The target is a response regulator receiver modulated diguanylate phosphodiesterase from Ferrimonas balearica, and the chain considered here may represent only part of the protein. The binding site lies toward its C-terminal end, where helices and an adjoining loop present a hydrophobic patch bordered by charged and polar side chains.

Target sequence: MSDAASHHIVIVNDDPFQQSVLVNRLQRLGQFHCSAVSGIQSLFSTRYSLPLVVIIDVELGHFGNGYEHCQQLAELPGLCGVVIYSACSDDIAHSVHNLFQSSGIRNVCNLSKSLPLHHLLERINAFTTRQQGPKKVDASVPYPDFHQHITLAFYQPQYSTDDRVTSFEVLARFKGPHGQILMPNQVIPQLIANGEITAFTYRFIGQTLEEVNRHTRSQPRLSFNIDYRSLEDAHFASRVIQIIKQQGYPCGRITLEVTETGFSRDNITYQNLIGFRLAGISISIDDFDLSQATVDEFLEFPFNEVKFDKSMLKRANEENKVRQLILRFCQTCQSLGTRVVFEGIEQEQDKLTAISLGANRLQGYWYQPPIPVNQAIKFFNVE

The starting design is a 63-residue minibinder: MAERIKRVKKRLAELRRKYEENKNDPELARYLSDLINIAETFLEIWEIELEKEQRRENGGGHG

Modelled complex:
């Protein structure tokens, strides 16, 4: 039926003897690519060529800082599913299941250690017949209640072409009272629908700058995402500038990222953008794609930065004429003083392509995923 | 797509006129020349996309 070697199975267990026992038992049932690690952190340094199944085979009360790694695990390339392999009466197992699922892992199941081991293989094989993908939001199912969630800032470093950290994109995460993590795509649409996105943006910027100031005096360069609807509020620029200055942060160290889609040209939007530029705040156009962009936004407002959609790297590799046009565009940006950022760098070839096209900065999982402040500190003091 | 191309051509004509009117200011002329180059780049990419779309609509892509 299914190929027994169709998965890479990694067992997470902090006891080397128990690791060996389970690996050996699985290998007796079939030919598997099976290995073991002592903690989830060890998964992130390895690339897997087969669909990956992670088996959490630990006493769940000793799972440690599992919530700190749930986002990283959910974003691990090739992750097929997670099995929580625990004692049958473990109340913590349910909470861990929900945490993994809310972090974006669609294939999560619990299996009692009291069951015969072939049940584990049945669960793994079921993952193969249901490819992991983004979970579609059912319109009849209510969004999670996020009002009790704590907003966290995650920082994704951006790098120069010589691998020095130059800046950070700040990304929101929403942690619930039981450790569950909601991603921005689960929360931001509700904030927009409720008319709360602008107030959220004020709080998030203020909270983030306060957090950074508590951890370093270096005042690293930070980028924040803003929704175009906030630019239609006449007070937006003055309030953001006030918040930055109240934190003692230099406006010249702040970039605001706006997606091209839905961008308005009304007088209020233009007034806010001018206000930011006069204060020394940089404006970036995010998710830029030359074939999708409208030229008017670019020609009428000189953005300080352009962030290319990762699809442009793919087209550059596939279409030589498009590659030459991208190169021409990036050279012109250099003449204009507009910084070019390539995001979505997932492998070394992506980096090399982006550099050959004229990238000034690079961002992606090849370098570093988004990380919380306690991990980001080591990067804050690099110029 | 065809509407975007028409709009870019109109913008390009305006930029070229402004360039000719401001040749005596070297920094403004350079800035306008850079904007012309950007508009030309958008036009070229969009013409590629329109040509691909027309091939699909005609069903002549089995060549």
């Amino acid at each position: 039926m299914s190929d027994a070697a169709s998965h890479h199975i990694v067992i997470v267990n902090d006891d080397p003897f128990q690791q060996s026992v389970l690996v050996n038992r699985l290998q007796r049932l079939g030919q598997f690519h099976c290995s073991a690690v002592s903690g989830i952190q060890s998964l992130f340094s390895t690339r897997y060529s087969l669909p990956l199944v992670v088996i959490i085979d630990v006493e769940l009360g000793h799972f440690g800082n599992g919530y700190e790694h749930c986002q990283q695990l959910a974003e691990l390339p090739g992750l097929c599913g997670v099995v929580i392999y625990s004692a049958c009466s473990d109340d913590i197992a349910h909470s861990v299941h929900n945490l993994f699922q809310s972090s974006g892992i669609r294939n999560v199941c619990n299996l009692s250690k009291s069951l015969p081991l072939h049940h584990l293989l049945e669960r793994i094989n079921a993952f193969t017949t249901r490819q992991q993908g983004p979970k579609k939001v059912d319109a009849s199912v209510p969004y999670p209640d996020f009002h009790q969630h704590i907003t966290l800032a995650f920082y994704q470093p951006q790098y120069s072409t010589d691998d020095r950290v130059t800046s950070f994109e700040v990304l929101a995460r929403f942690k619930g009272p039981h450790g569950q993590i909601l991603m921005p795509n689960q929360v931001i649409p509700q904030l927009i629908a409720n008319g709360e996105i602008t107030a959220f943006t004020y709080r998030f910027i203020g909270q983030t700058l306060e957090e950074v100031n508590r951890h370093t005096r270096s005042q690293p360069r930070l980028s924040f995402n803003i929704d175009y609807r906030s630019l239609e509020d006449a007070h937006f620029a003055s309030r953001v500038i006030q918040i930055i200055k109240q934190q003692g942060y230099p406006c010249g160290r702040i970039t605001l990222e706006v997606t091209e889609t839905g961008f308005s040209r009304d007088n209020i939007t233009y007034q806010n953008l001018i206000g930011f530029r006069l204060a020394g705040i940089s404006i970036s156009i995010d998710d830029f794609d030359l074939s999708q962009a409208t030229v008017d936004e670019f020609l009428e407002f000189p953005f300080n930065e352009v962030k290319f959609d990762k699809s442009m790297l793919k087209r550059a590799n596939e279409e030589n004429k498009v590659r030459q046009l991208i190169l021409r565009f990036c050279q012109t940006c250099q003449s204009l003083g507009t910084r070019v950022v390539f995001e979505g760098i997932e492998q070394e070839q992506d980096k090399l392509t982006a550099i050959s096209l004229g990238a000034n900065r690079l961002q992606g999982y090849w370098y570093q995923p988004p990380i919380p402040v306690n991990q980001a500190i080591k990067f804050f003091n690099v110029e | 797509m065809a509407e975007r191309i028409k709009r870019v051509k109109k913008r390009l004509a305006e930029l070229r006129r402004k360039y000719e009117e401001n040749k005596n200011d070297p920094e403004l002329a350079r800035y306008l020349s850079d904007l012309i180059n950007i508009a030309e780049t958008f036009l070229e990419i969009w013409e590629i996309e329109l040509e691909k779309e027309q091939r699909r609509e005609n069903g002549g892509g089995h060549g």

The binder's second helix provides most of the starting interface. Its Leu35, Ile38, Phe42 and Ile45 meet a nonpolar surface that includes target Leu290, Val295, Leu299, Leu325 and Phe329, while its glutamates pair with target Arg315 and Arg328. From the first helix, Arg7 and Arg11 reach an acidic edge formed by target Asp296 and Glu300. All structures and outcomes described here are computed, and none has been measured in the laboratory.

## Variant 1: F42L

With F42L, predicted binding weakens relative to the starting design. Phe42, on the binder's second helix, rests against target Phe288, Leu290, Ala293 and Val295, whereas leucine retains only Leu290 and Val295. The smaller side chain probably fills this broad hydrophobic surface less completely than the aromatic ring does. Phe42 is kept.

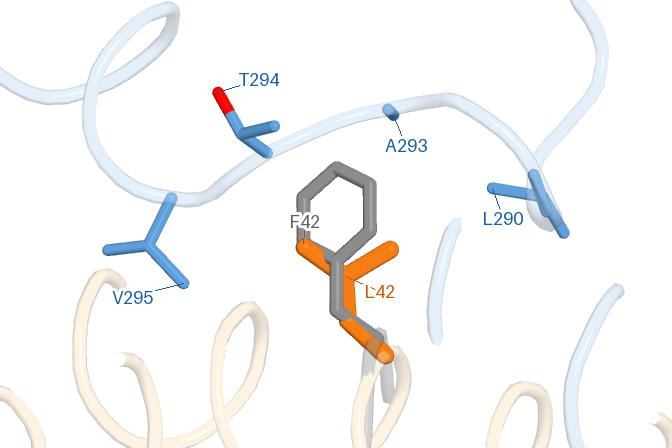
F42L is shown with target Leu290, Ala293, Thr294 and Val295, with the old side chain in gray, the new one in orange and the target residues in blue. In every panel, a dashed line is a polar contact in that particular model; some don't hold up in repeat predictions, and the text doesn't count them.

## Variant 2: R30K

Compared with the starting design, the R30K variant is predicted to be a much stronger binder. Arg30, on the binder's second helix, only grazes target Ser335, but lysine forms hydrogen bonds to both the backbone and the side chain of that serine. Since the positive charge is conserved, the gain plausibly comes from geometry, with the shorter lysine placing its amino group within reach of both acceptors. R30K becomes the best design so far.

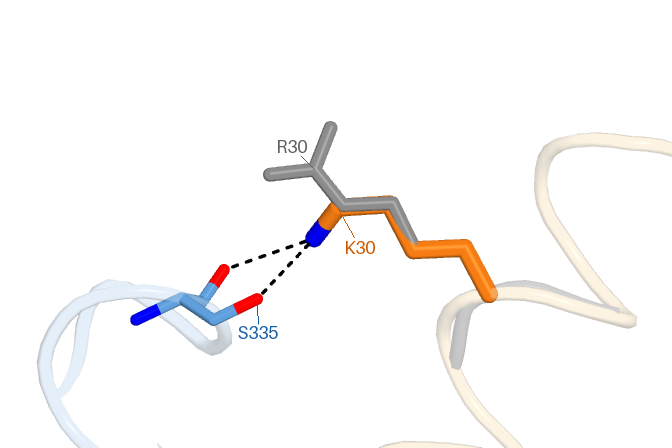
R30K is shown beside target Ser335.

## Variant 3: K52R

For K52R, the predicted outcome is essentially no change in affinity. At binder position 52, late in the second helix, either residue forms a salt bridge with target Glu319 while lying near the positive charge of target Arg315, so the balance of attraction and repulsion is probably preserved. Elsewhere, binder Glu40 pairs with target Arg328 and binder Ile45 touches target Val322, without evident benefit. Lys52 stays.

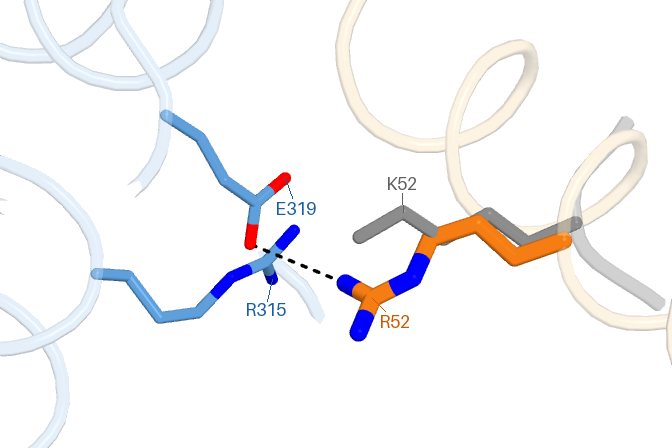
K52R is shown with target Arg315 and Glu319.

## Variant 4: K30M

Following K30M, modelled binding is sharply reduced. Methionine resembles lysine in length, but its uncharged side chain cannot donate hydrogen bonds. It loses both bonds to target Ser335 and finds no stable contact in their place.

The binder also shifts on the target. Its Val8, Thr41 and Phe42 lose contact with target Val295, Leu325 and Phe288, respectively, and new contacts, such as binder Trp46 against target Gln292, do not compensate. Together with the arginine result, this suggests that position 30 needs a well-placed hydrogen-bond donor, which may help to orient the helix. Lys30 is retained.

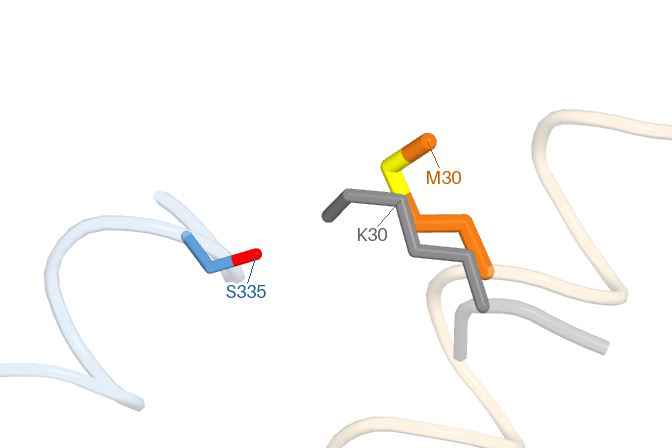
K30M is shown beside target Ser335.

## Variant 5: N37W

With N37W, predicted binding weakens greatly. Asn37, on the binder's second helix, makes only slight contact with target Thr332 in the best design so far. The tryptophan variant cannot be placed reliably on the target, so its contacts cannot be interpreted. One possibility is that the indole ring is too large to fit against the target helix bearing Arg328 and Thr332. The mutation is discarded.

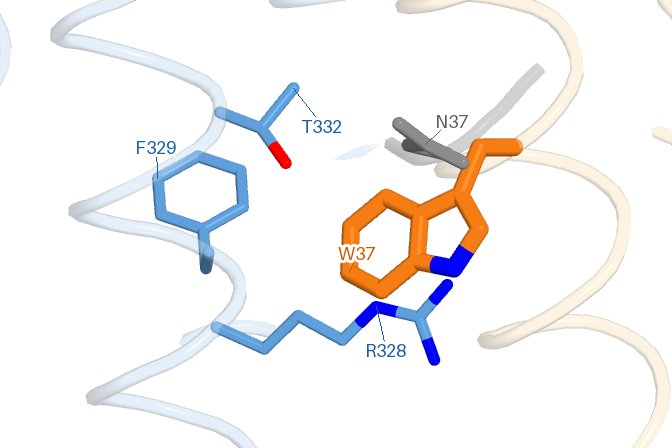
N37W is shown with target Arg328, Phe329 and Thr332.

## Variant 6: E49D

Against the best design so far, the E49D variant is expected to bind about equally well. Glu49, on the binder's second helix, lies against target Ser291 and forms a salt bridge with target Arg315. Aspartate keeps the bridge and makes a hydrogen bond to the serine. Nearby, binder Ile48 gains contact with target Val322, and binder Ile45 loses contact with target Ser291. Either acidic side chain appears able to serve here, and Glu49 remains.

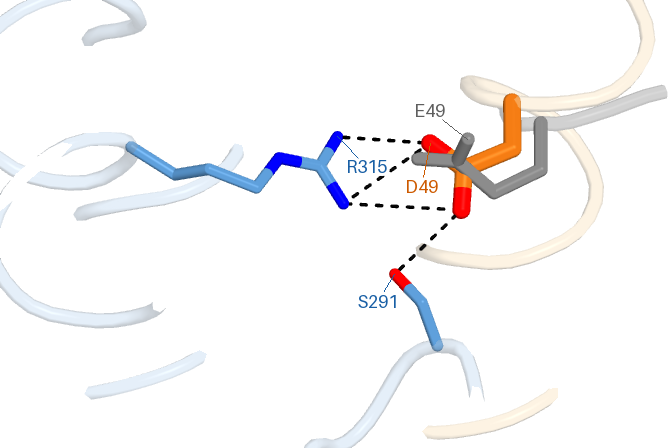
E49D is shown with target Ser291 and Arg315.

## Variant 7: L35I

For L35I, the prediction is a large loss of affinity. Leu35, on the binder's second helix, sits against target Leu299, whereas isoleucine contacts target Leu336 instead. The salt bridge between binder Arg11 and target Asp296 also disappears, although binder Phe42 gains contact with target Phe298. Because the two residues are isomers, shape is the likely cause: branching next to the backbone may redirect the side chain and disturb the seating of the neighboring helix. Leu35 is kept.

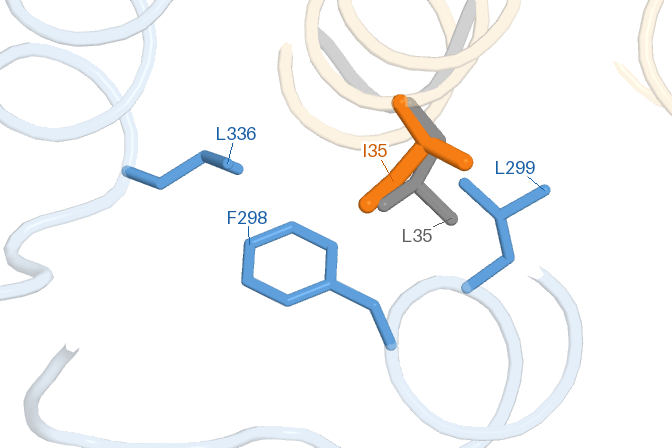
L35I is shown with target Phe298, Leu299 and Leu336.

## Variant 8: T41V

Following T41V, computed binding is enhanced. Thr41, midway along the binder's second helix, touches target Leu325 and forms a hydrogen bond with target Arg328. Valine replaces the hydroxyl with a methyl group, giving up that bond but nestling against target Leu290, Leu325, Arg328 and Phe329. These largely nonpolar surroundings probably suit a hydrophobic side chain better than a hydroxyl, which is costly to remove from water.

Binder Phe42 and Ile45 also gain contacts with target Phe298 and Val322, respectively, and binder Glu40 pairs with target Arg328, while binder Trp46 loses contact with target Val295. The mutation is carried forward, making R30K+T41V the best design so far.

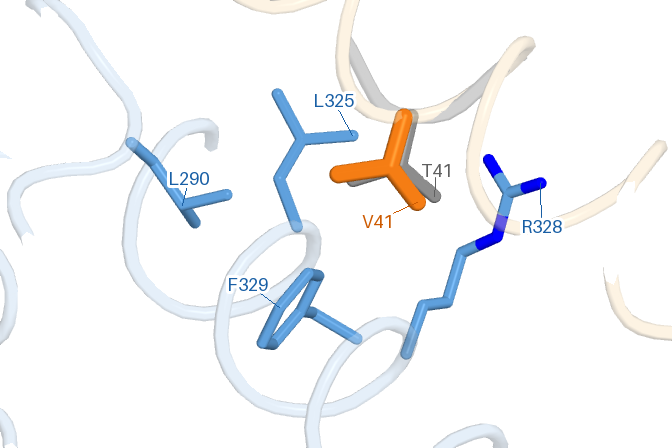
T41V is shown with target Leu290, Leu325, Arg328 and Phe329.

## Variant 9: N37T

With N37T, predicted binding holds steady. In the R30K+T41V design, binder Asn37 forms hydrogen bonds with target Arg328 and Thr332, while threonine simply rests against Thr332. Those bonds therefore seem to contribute little net stability, perhaps because water can satisfy the same groups. Asn37 is left in place.

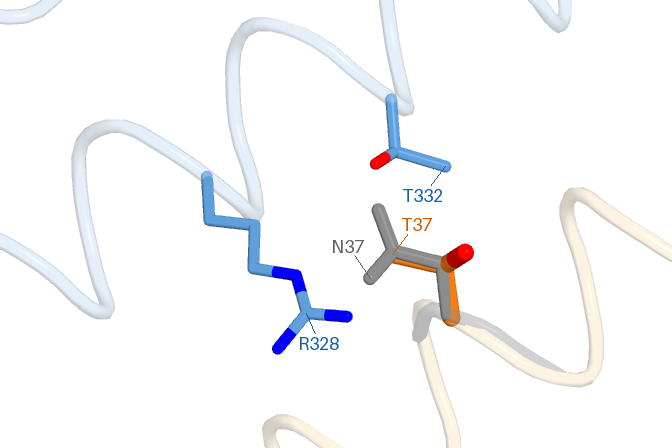
N37T is shown with target Arg328 and Thr332.

## Variant 10: R4K

Relative to the best design so far, the R4K variant is predicted to be an equally good binder. Arg4, near the start of the binder's first helix, donates a hydrogen bond to the backbone of target Ser291, and lysine bonds instead to that of the adjacent Gln292. The target loop apparently accommodates either flexible donor. Added contacts from binder Ile38 to target Leu299 and from binder Trp46 to target Val295 bring no clear advantage, and Arg4 stays.

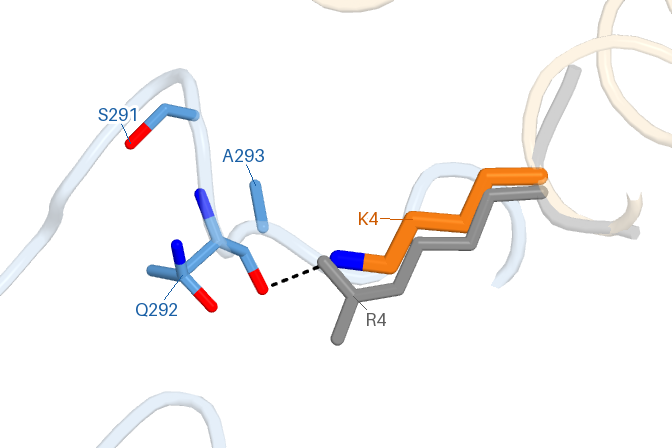
R4K is shown with target Ser291, Gln292 and Ala293.

## Variant 11: L50Y

For L50Y, the computed affinity is about the same. Neither leucine nor tyrosine at this position on the binder's second helix makes a persistent contact with the target, which probably explains why a larger, aromatic side chain has so little effect. Leu50 is retained.

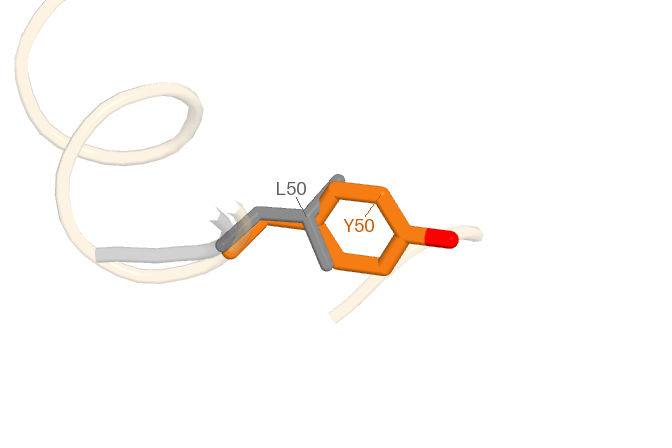
L50Y is shown with no target residue close enough to be drawn.

## Variant 12: I45L

Following I45L, modelled binding is essentially unaltered. Ile45, on the binder's second helix, lies against target Leu290, Val322 and Leu325, and leucine keeps these partners while adding Ser291. Other contacts are exchanged: binder Arg4 gains target Gln292, binder Ile38 replaces Arg11 against target Leu299, and binder Val41 loses target Leu290. Unlike at position 35, the isomer preserves the original hydrophobic partners, which may be why it is tolerated. Ile45 remains.

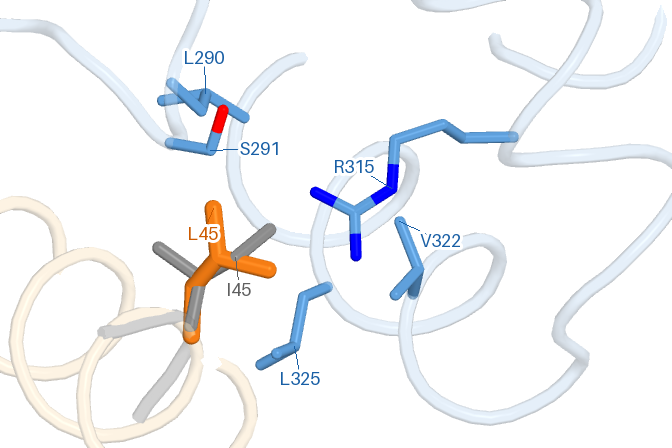
I45L is shown with target Leu290, Ser291, Arg315, Val322 and Leu325.

## Variant 13: N37I

With N37I, predicted binding stays level. Isoleucine trades the hydrogen bonds of binder Asn37 for nonpolar contact with the same target residues, Arg328 and Thr332, and binder Lys30 loses its bond to the backbone of target Ser335. The new packing may offset these losses. Taken with the threonine and tryptophan variants, the result suggests that size matters more than polarity at position 37. The mutation is not adopted.

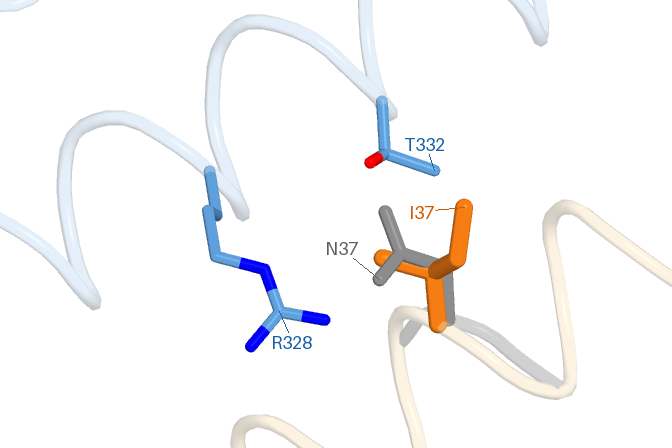
N37I is shown with target Arg328 and Thr332.

## The resulting design and its interface

The best design overall is R30K+T41V, which has a confidently modelled interface and is predicted to bind far better than the starting design.

Final sequence: MAERIKRVKKRLAELRRKYEENKNDPELAKYLSDLINIAEVFLEIWEIELEKEQRRENGGGHG

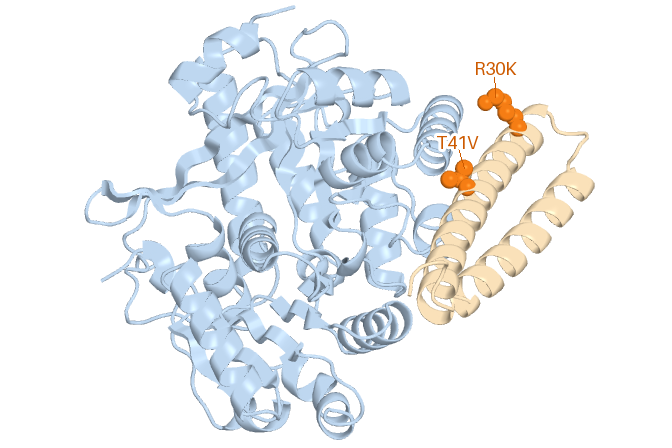
The whole final complex is shown with the target in pale blue, the binder in pale orange and the side chains introduced by R30K+T41V as orange spheres.

The predictions favor a helix that lays a closely fitting hydrophobic face across the target. On the binder, this means leucine at position 35 against target Leu299, valine at 41 against target Leu325 and Phe329, and phenylalanine at 42 against target Leu290, Ala293 and Val295. Either isoleucine or leucine serves at 45. Binder Ile38 also belongs to this face, although no variant tests it.

At the polar margin, the predictions favor lysine at binder position 30, where it bonds to target Ser335. Either acidic residue at 49 pairs with target Arg315, and lysine and arginine are interchangeable at 4 and 52. The salt bridges from binder Arg7 and Arg11 to the target's acidic edge, and from binder Glu40 and Glu44 to target Arg328, are present in the final model but untested. Position 37 accepts moderately sized side chains, polar or not. The choices predicted to weaken binding, and so best avoided, are arginine or methionine at 30, isoleucine at 35, bulky tryptophan at 37, polar threonine at 41 and leucine in place of the aromatic ring at 42.